Interviewer: A tryptophan lies on a strand at one end of the site on our target, a DUF4864 domain-containing protein from Hyphomicrobiales.

The target sequence is MGRLTLQTVAVVTVAMVMGMYALPARADDASDTRAVISAQMQAFRQGNADAAYSFAAPGIRAIFPTPEGFLAMVMNGYAPVYQANDVTYGPIGTEGSGLRQEVFITDREGRSWIASYTLERQPDGSLKITSCAIRRGTDVST

The starting minibinder, 63 residues long, is MIRFAILESKRDREVANARRFLEENGISLSRMRVEETDDDYVPLVFDIDDPEILSRIYQAMMA

The two are predicted to dock like this:
């Protein structure tokens, strides 16, 4: 149950074979997480509020009850994510009942940022973003 | 606990608008704080669980 299709990135995420019993994020969670985050970033680039909003978990939607309000919040408080041009996926792991994915971003001005996402699997099996926190990367102050 | 990221250049206005909302609605200012950072984006943190109140706070911030 989990030892099959190991050609994926499971090795990098310390994916487990049955007999070793370690606790990394599962390989399908890692690929699903990257798919969700990259699809939302593409929706931002296209100005597609409905698509971007579709990846937000219910807690976010309760505070931002419209796709347009959600997009405006991202534009105002998360411009490096909204305008992401170059993205590298960093470590992923479990956190509580969900996942934490670090994402490394270079913005349009060449500045480095780290976006730390949390995600949770929904009852319907889909993976949704529950939070994002952004901080400057390796560059010193501005 | 909910964090809204605010741009440092807009910090004074957005914090003042949030503070005014809390005062007008009888909510203690101790439920809000600014997390100081060296970053361009500063967290404004609320110890408030009600998503409708949080939604109204955010709208007030943007006013």
């Amino acid at each position: 149950m989990g030892r099959l299709t190991l050609q994926t990135v499971a090795v990098v995420t310390v994916a487990m074979v049955m007999g070793m019993y370690a606790l990394p994020a599962r390989a399908d969670d890692a690929s699903d997480t990257r798919a969700v985050i990259s699809a939302q970033m593409q929706a931002f680039r296209q100005g597609n509020a409905d698509a971007a909003y579709s990846f937000a978990a219910p807690g976010i939607r309760a505070i931002f009850p419209t796709p347009e309000g959600f997009l405006a919040m991202v534009m105002n408080g998360y411009a490096p994510v909204y305008q992401a041009n170059d993205v590298t996926y960093g470590p992923i792991g479990t956190e509580g009942s969900g996942l934490r994915q670090e994402v490394f971003i270079t913005d349009r001005e060449g500045r480095s940022w780290i976006a730390s996402y949390t995600l949770e699997r929904q009852p319907d099996g889909s993976l949704k973003i529950t939070s994002c926190a952004i901080r400057r990367g390796t560059d010193v102050s501005t | 606990m909910i964090r809204f990221a605010i741009l440092e250049s807009k910090r004074d206005r957005e914090v003042a608008n949030a503070r005014r909302f809390l005062e007008e609605n009888g909510i203690s200012l101790s439920r809000m704080r600014v997390e100081e950072t060296d970053d361009d984006y500063v967290p404004l943190v609320f110890d408030i669980d009600d998503p409708e109140i949080l939604s109204r706070i955010y709208q007030a911030m943007m006013a």

How do they meet?

Designer: Every structure and binding outcome here is computed, not measured. That tryptophan, target W113, meets binder D40 and Y41. The binder's first strand runs past target G77 and Y78, and its second helix covers target I63, F64 and M73. Each design alters the best so far, the incumbent.

Interviewer: Binder L7, in the first strand, only grazes target N76. What does L7V do to predicted affinity?

Designer: Reduces it, so leucine stays. Valine also just brushes N76, and the contacts don't explain the loss.

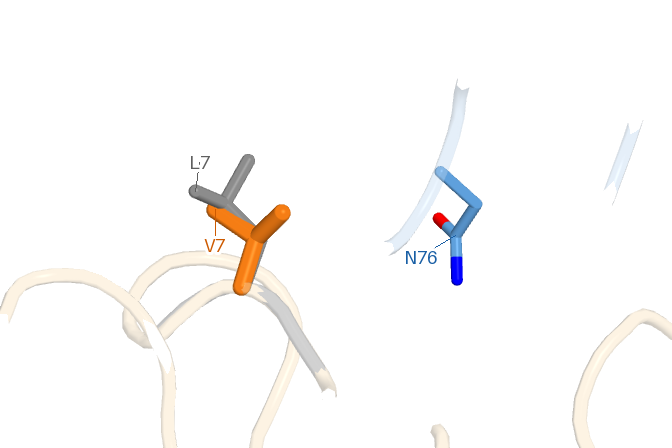
Binder L7V beside target N76, with the old side chain gray, the new one orange and target residues blue. Dashes in these pictures mark polar contacts in a single prediction; the description keeps to bonds found in a majority of the models.

Interviewer: Binder S55, in the second helix, rests on target I63 and hydrogen-bonds to its backbone. S55A would impair recognition. True?

Designer: True, predicted recognition is severely impaired, and no reliable bound arrangement emerges. Alanine lacks the hydroxyl, which suggests that the backbone hydrogen bond helps seat this helix.

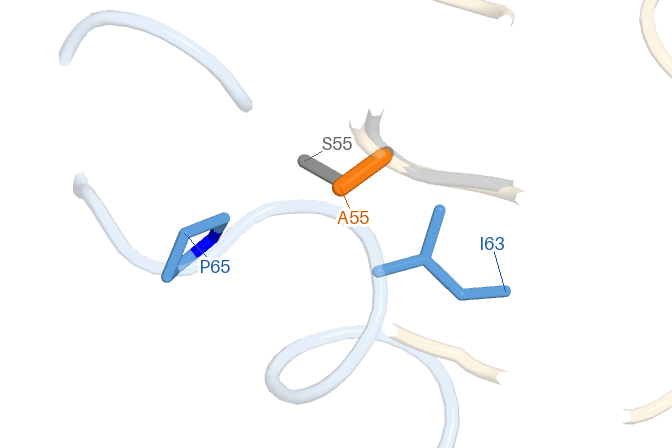
Binder S55A with target I63 and P65.

Interviewer: Next door, binder L54 also leans on target I63. Does L54I improve complementarity?

Designer: No, predicted binding worsens greatly, leaving the binder's placement uncertain. Isoleucine is just as hydrophobic but branches next to the backbone, a shape that may fit poorly in this helix and against I63.

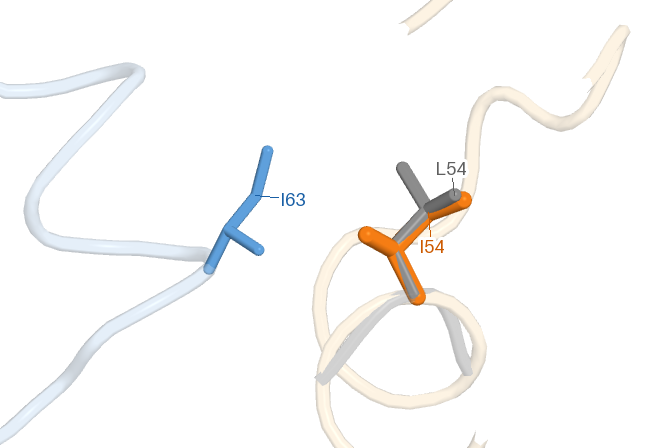
Binder L54I with target I63.

Interviewer: Binder Y41, in the third strand, lies against target G77, P80 and W113. What does Y41I do?

Designer: It sharply reduces expected affinity, with no dependable model of the complex. A flat aromatic ring suits glycine, proline and tryptophan surfaces, and isoleucine probably cannot cover them.

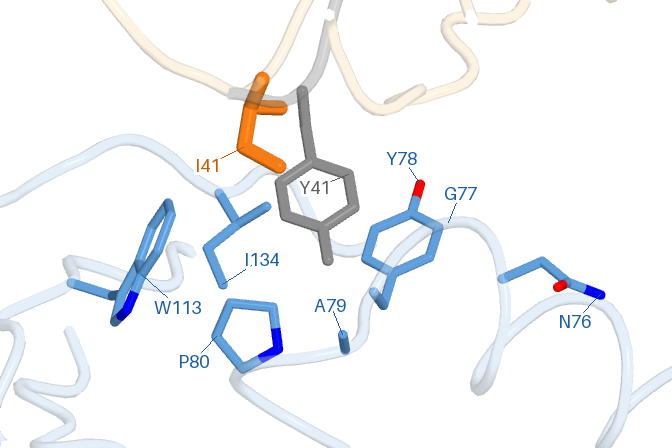
Binder Y41I with target G77, P80, W113 and I134.

Interviewer: Binder A5, in the first strand, touches target G77 and Y78. Would A5L impair recognition?

Designer: Yes, modelled recognition suffers. Leucine keeps Y78 and reaches target I134 but loses G77. Its bulk may keep the strand from lying close to that glycine.

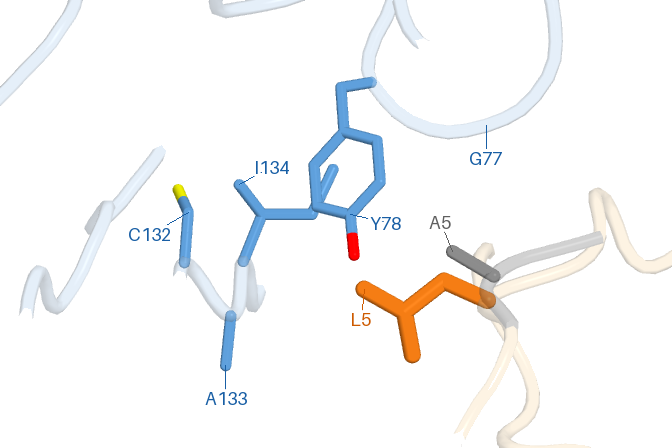
Binder A5L with target G77, Y78 and I134.

Interviewer: Binder D39, in a loop, contacts target R135 and R136 and hydrogen-bonds to the R136 backbone. Does D39E improve the fit?

Designer: Yes, predicted binding improves, and this design becomes the incumbent. Glutamate keeps the R135 contact and the hydrogen bond, though it no longer packs against R136. The longer acid may sit more comfortably by these arginines, but the contacts show no clear cause.

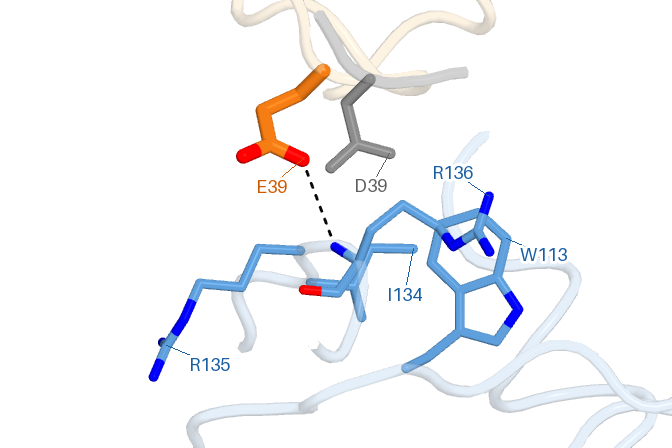
Binder D39E with target R135 and R136.

Interviewer: With E39 in place, binder A5 still touches target G77 and Y78. What does A5S do to modelled affinity?

Designer: Raises it, so S5 is carried forward. Serine keeps both contacts and adds a hydrogen bond to the G77 backbone. It plausibly helps by offering a polar group with little extra bulk.

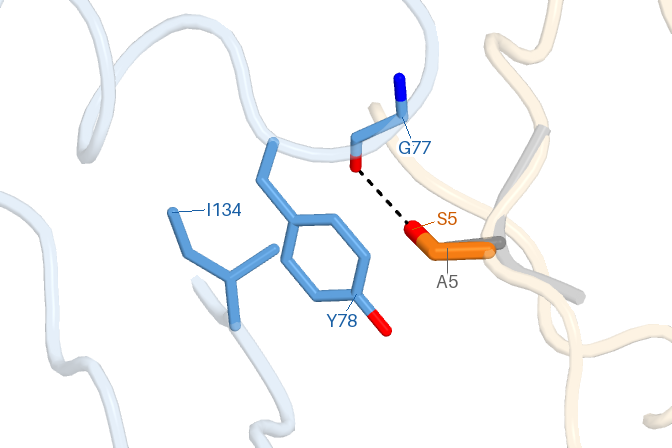
Binder A5S with target G77 and Y78.

Interviewer: Binder Y41 now touches target I134 as well as G77, P80 and W113. Y41V would impair recognition. True?

Designer: True, and the predicted loss is large, with no trustworthy placement. Like isoleucine, valine probably lacks the reach and flat face to span this patch.

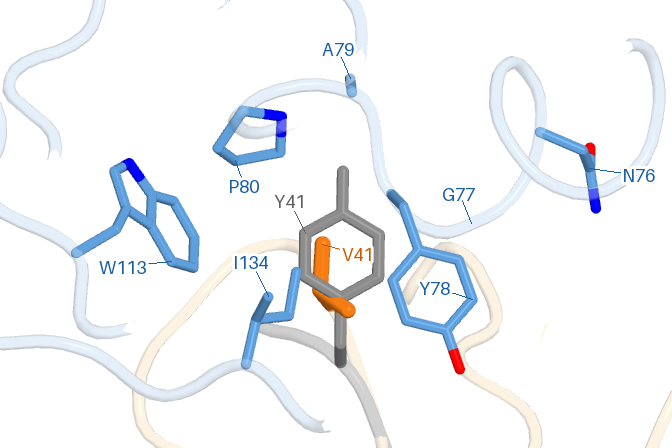
Binder Y41V with target G77, P80, W113 and I134.

Interviewer: Does Y41R, replacing that same ring with a long, charged side chain, improve complementarity?

Designer: No, computed binding is far worse, and the binder again has no clear position. Arginine can stack on tryptophan, but a flexible chain seems a poor substitute for the ring here.

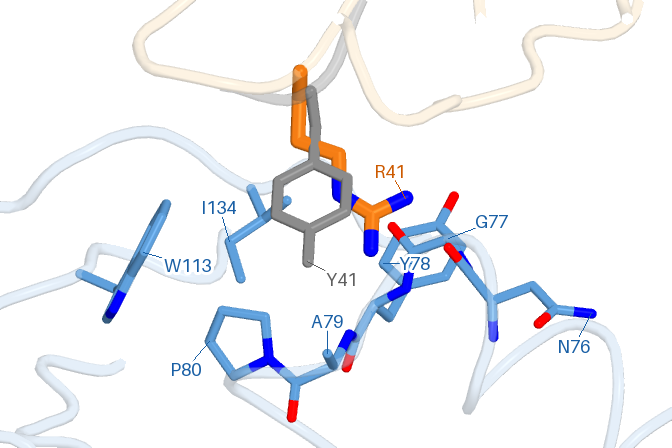
Binder Y41R with target G77, P80, W113 and I134.

Interviewer: Back to binder L54, against target I63. What does L54M do to predicted affinity?

Designer: Leaves it about the same, so leucine stays. Methionine still touches I63. Like leucine, and unlike isoleucine, it has no branch next to the backbone, which may be why it fits.

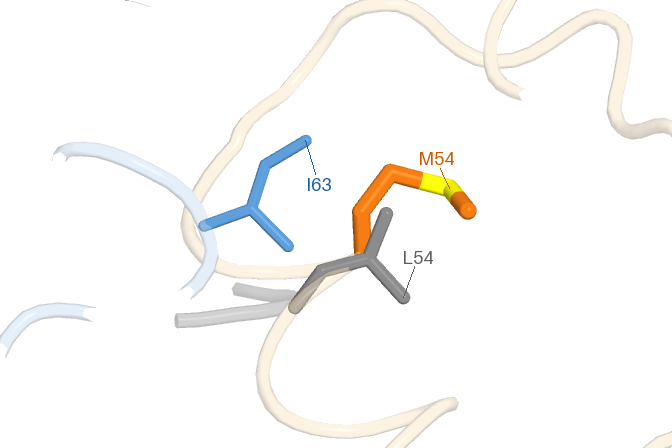
Binder L54M with target I63.

Interviewer: Binder Y58, in the second helix, lies on target F64 and M73. Would Y58R impair recognition?

Designer: Yes, predicted recognition falls steeply, and no convincing complex forms in the model. Phenylalanine and methionine present a greasy surface that probably favors a ring over a buried charge.

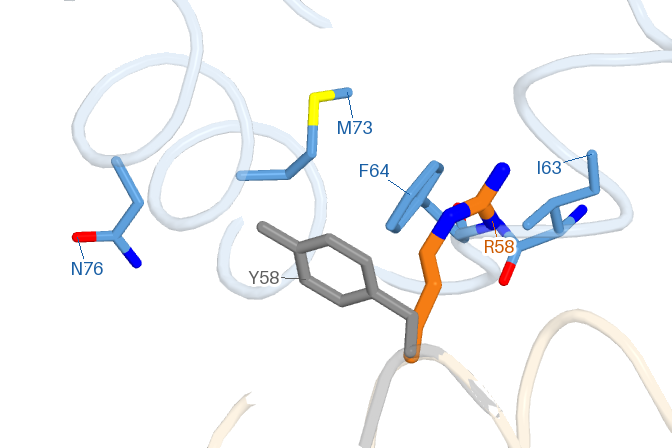
Binder Y58R with target F64, M73 and N76.

Interviewer: Binder F4, in the first strand, sits against target I63 and F64. Does F4Y improve the fit?

Designer: No, expected binding is essentially unchanged, and the incumbent keeps F4. Tyrosine touches the same residues, so the ring seems to do the work while the hydroxyl is tolerated.

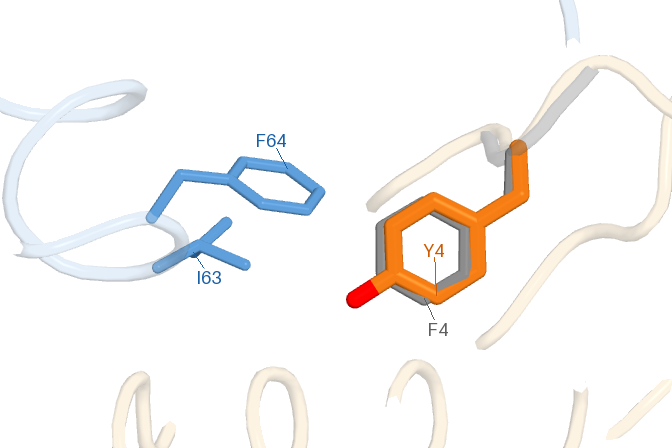
Binder F4Y with target I63 and F64.

Interviewer: Binder S5 touches target G77 and Y78 and hydrogen-bonds to the G77 backbone. What does S5P do?

Designer: It leaves predicted affinity about level, so serine stays. Proline keeps both contacts without the hydrogen bond, so that bond is not indispensable. Its compact, rigid ring may compensate.

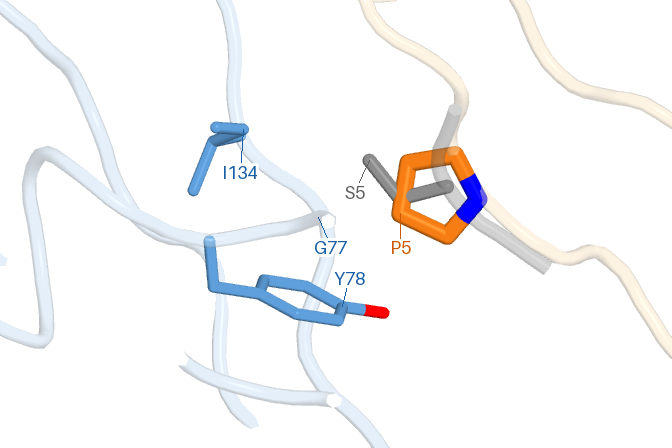
Binder S5P with target G77 and Y78.

Interviewer: At that same serine, S5T would impair recognition. True?

Designer: True, and heavily so in the prediction. Threonine still touches target G77 and Y78, but its hydrogen bond goes to Y78 instead of the G77 backbone. Since proline manages without that bond, the likelier problem is the added methyl branch crowding a tight spot.

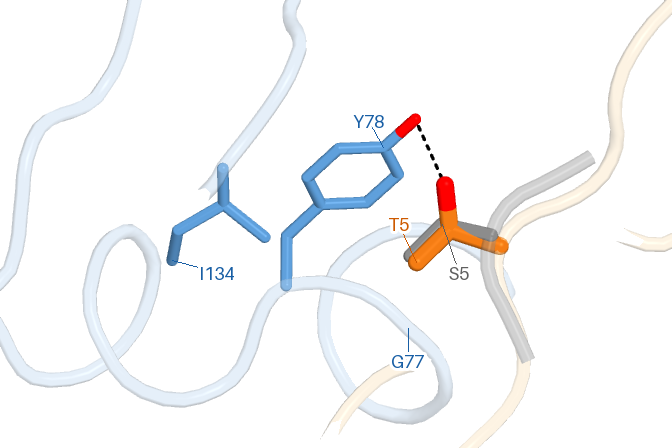
Binder S5T with target G77 and Y78.

Interviewer: In the incumbent, the binder's loop residue D40 contacts target W113 and R136. Does D40Y improve complementarity?

Designer: No, modelled binding worsens. Tyrosine keeps W113 and both touches and hydrogen-bonds to target R111, but it loses R136. Removing a negative charge among arginines may cost more than the ring returns.

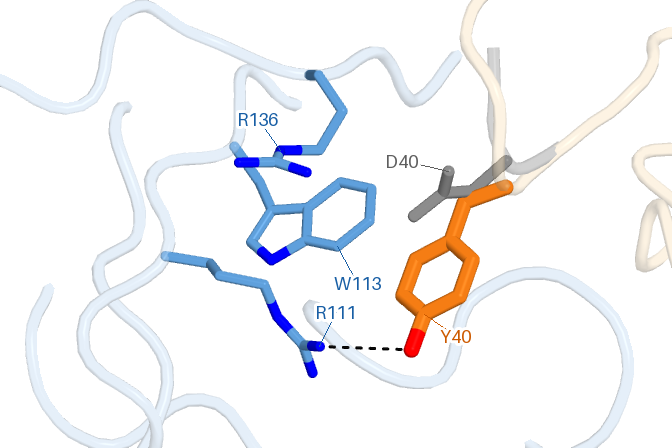
Binder D40Y with target R111, W113 and R136.

Interviewer: Return to binder F4, on target I63 and F64. What does F4M do to computed affinity?

Designer: Reduces it. Methionine loses F64 and only skims target I63 and Y78. Elsewhere binder D40 gains a salt bridge to target R111, which apparently cannot make up for the missing aromatic packing.

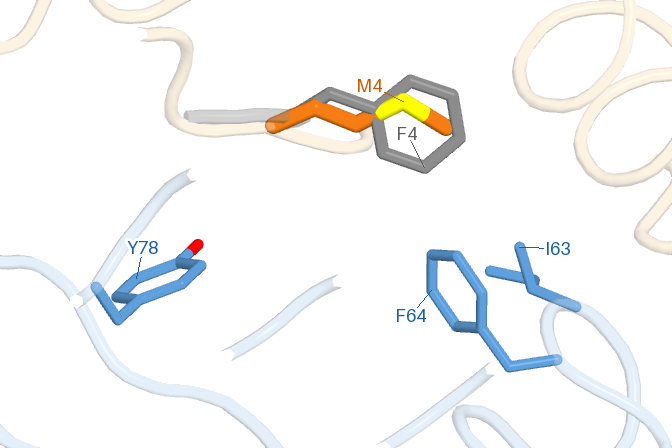
Binder F4M with target I63, F64 and Y78.

Interviewer: Binder L7 still has just a glancing contact with target N76. L7P would impair recognition. True?

Designer: Not true; predicted recognition improves, making this the new incumbent. Proline settles against N76, which leucine and valine hardly reach. Its ring may shape the backbone to allow a closer approach.

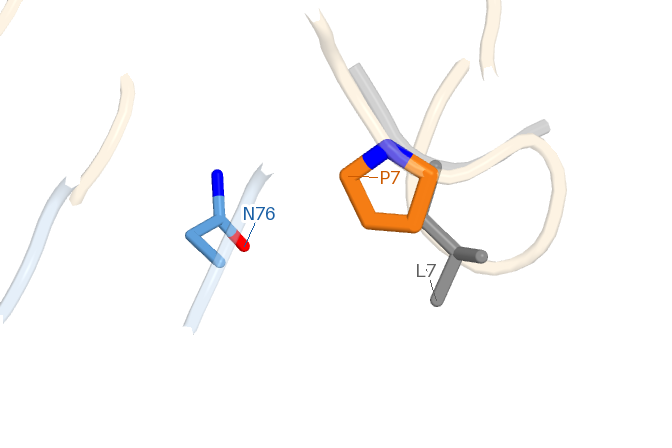
Binder L7P with target N76.

Interviewer: Which design is best overall?

Designer: The one carrying A5S/L7P/D39E, which is predicted to bind far better than the start, with a confidently modelled interface.

Its sequence is MIRFSIPESKRDREVANARRFLEENGISLSRMRVEETDEDYVPLVFDIDDPEILSRIYQAMMA

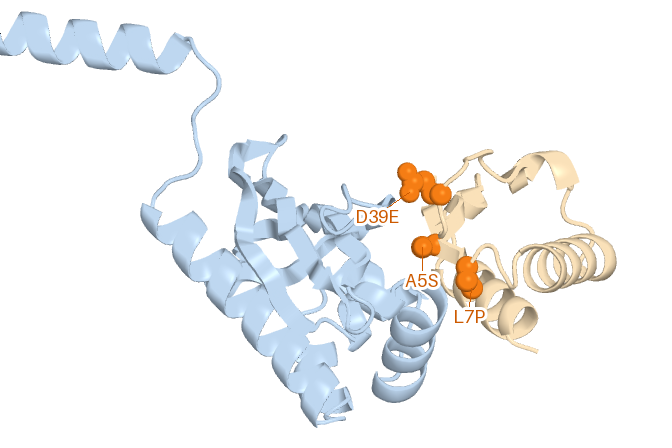
The whole final complex, with the target pale blue, the binder pale orange and the A5S/L7P/D39E side chains as orange spheres.

Interviewer: What does this target want from a binder?

Designer: The predictions favor aromatic rings at binder positions 4, 41 and 58: phenylalanine or tyrosine at 4 against target I63 and F64, tyrosine at 41 across target G77, P80, W113 and I134, and tyrosine at 58 on target F64 and M73. Around target I63, they favor leucine or methionine at binder 54 and a serine at 55 that bonds to the target's backbone.

They also favor serine or proline at binder 5, beside target G77, and proline at 7, against target N76. In the final model that asparagine also hydrogen-bonds with binder K10, E14 and Y58, though no substitution isolates those bonds. Near the target's arginines, the preference is for acids, binder E39 and D40, with D40 ending up in a salt bridge to target R136.

The predictions disfavor trading the rings for aliphatic or charged side chains, removing the hydroxyl at binder 55, and putting leucine at 5 or tyrosine at 40. They also disfavor branching next to the backbone wherever it is tried, at 5, 7, 41 and 54, even when the substitution looks conservative.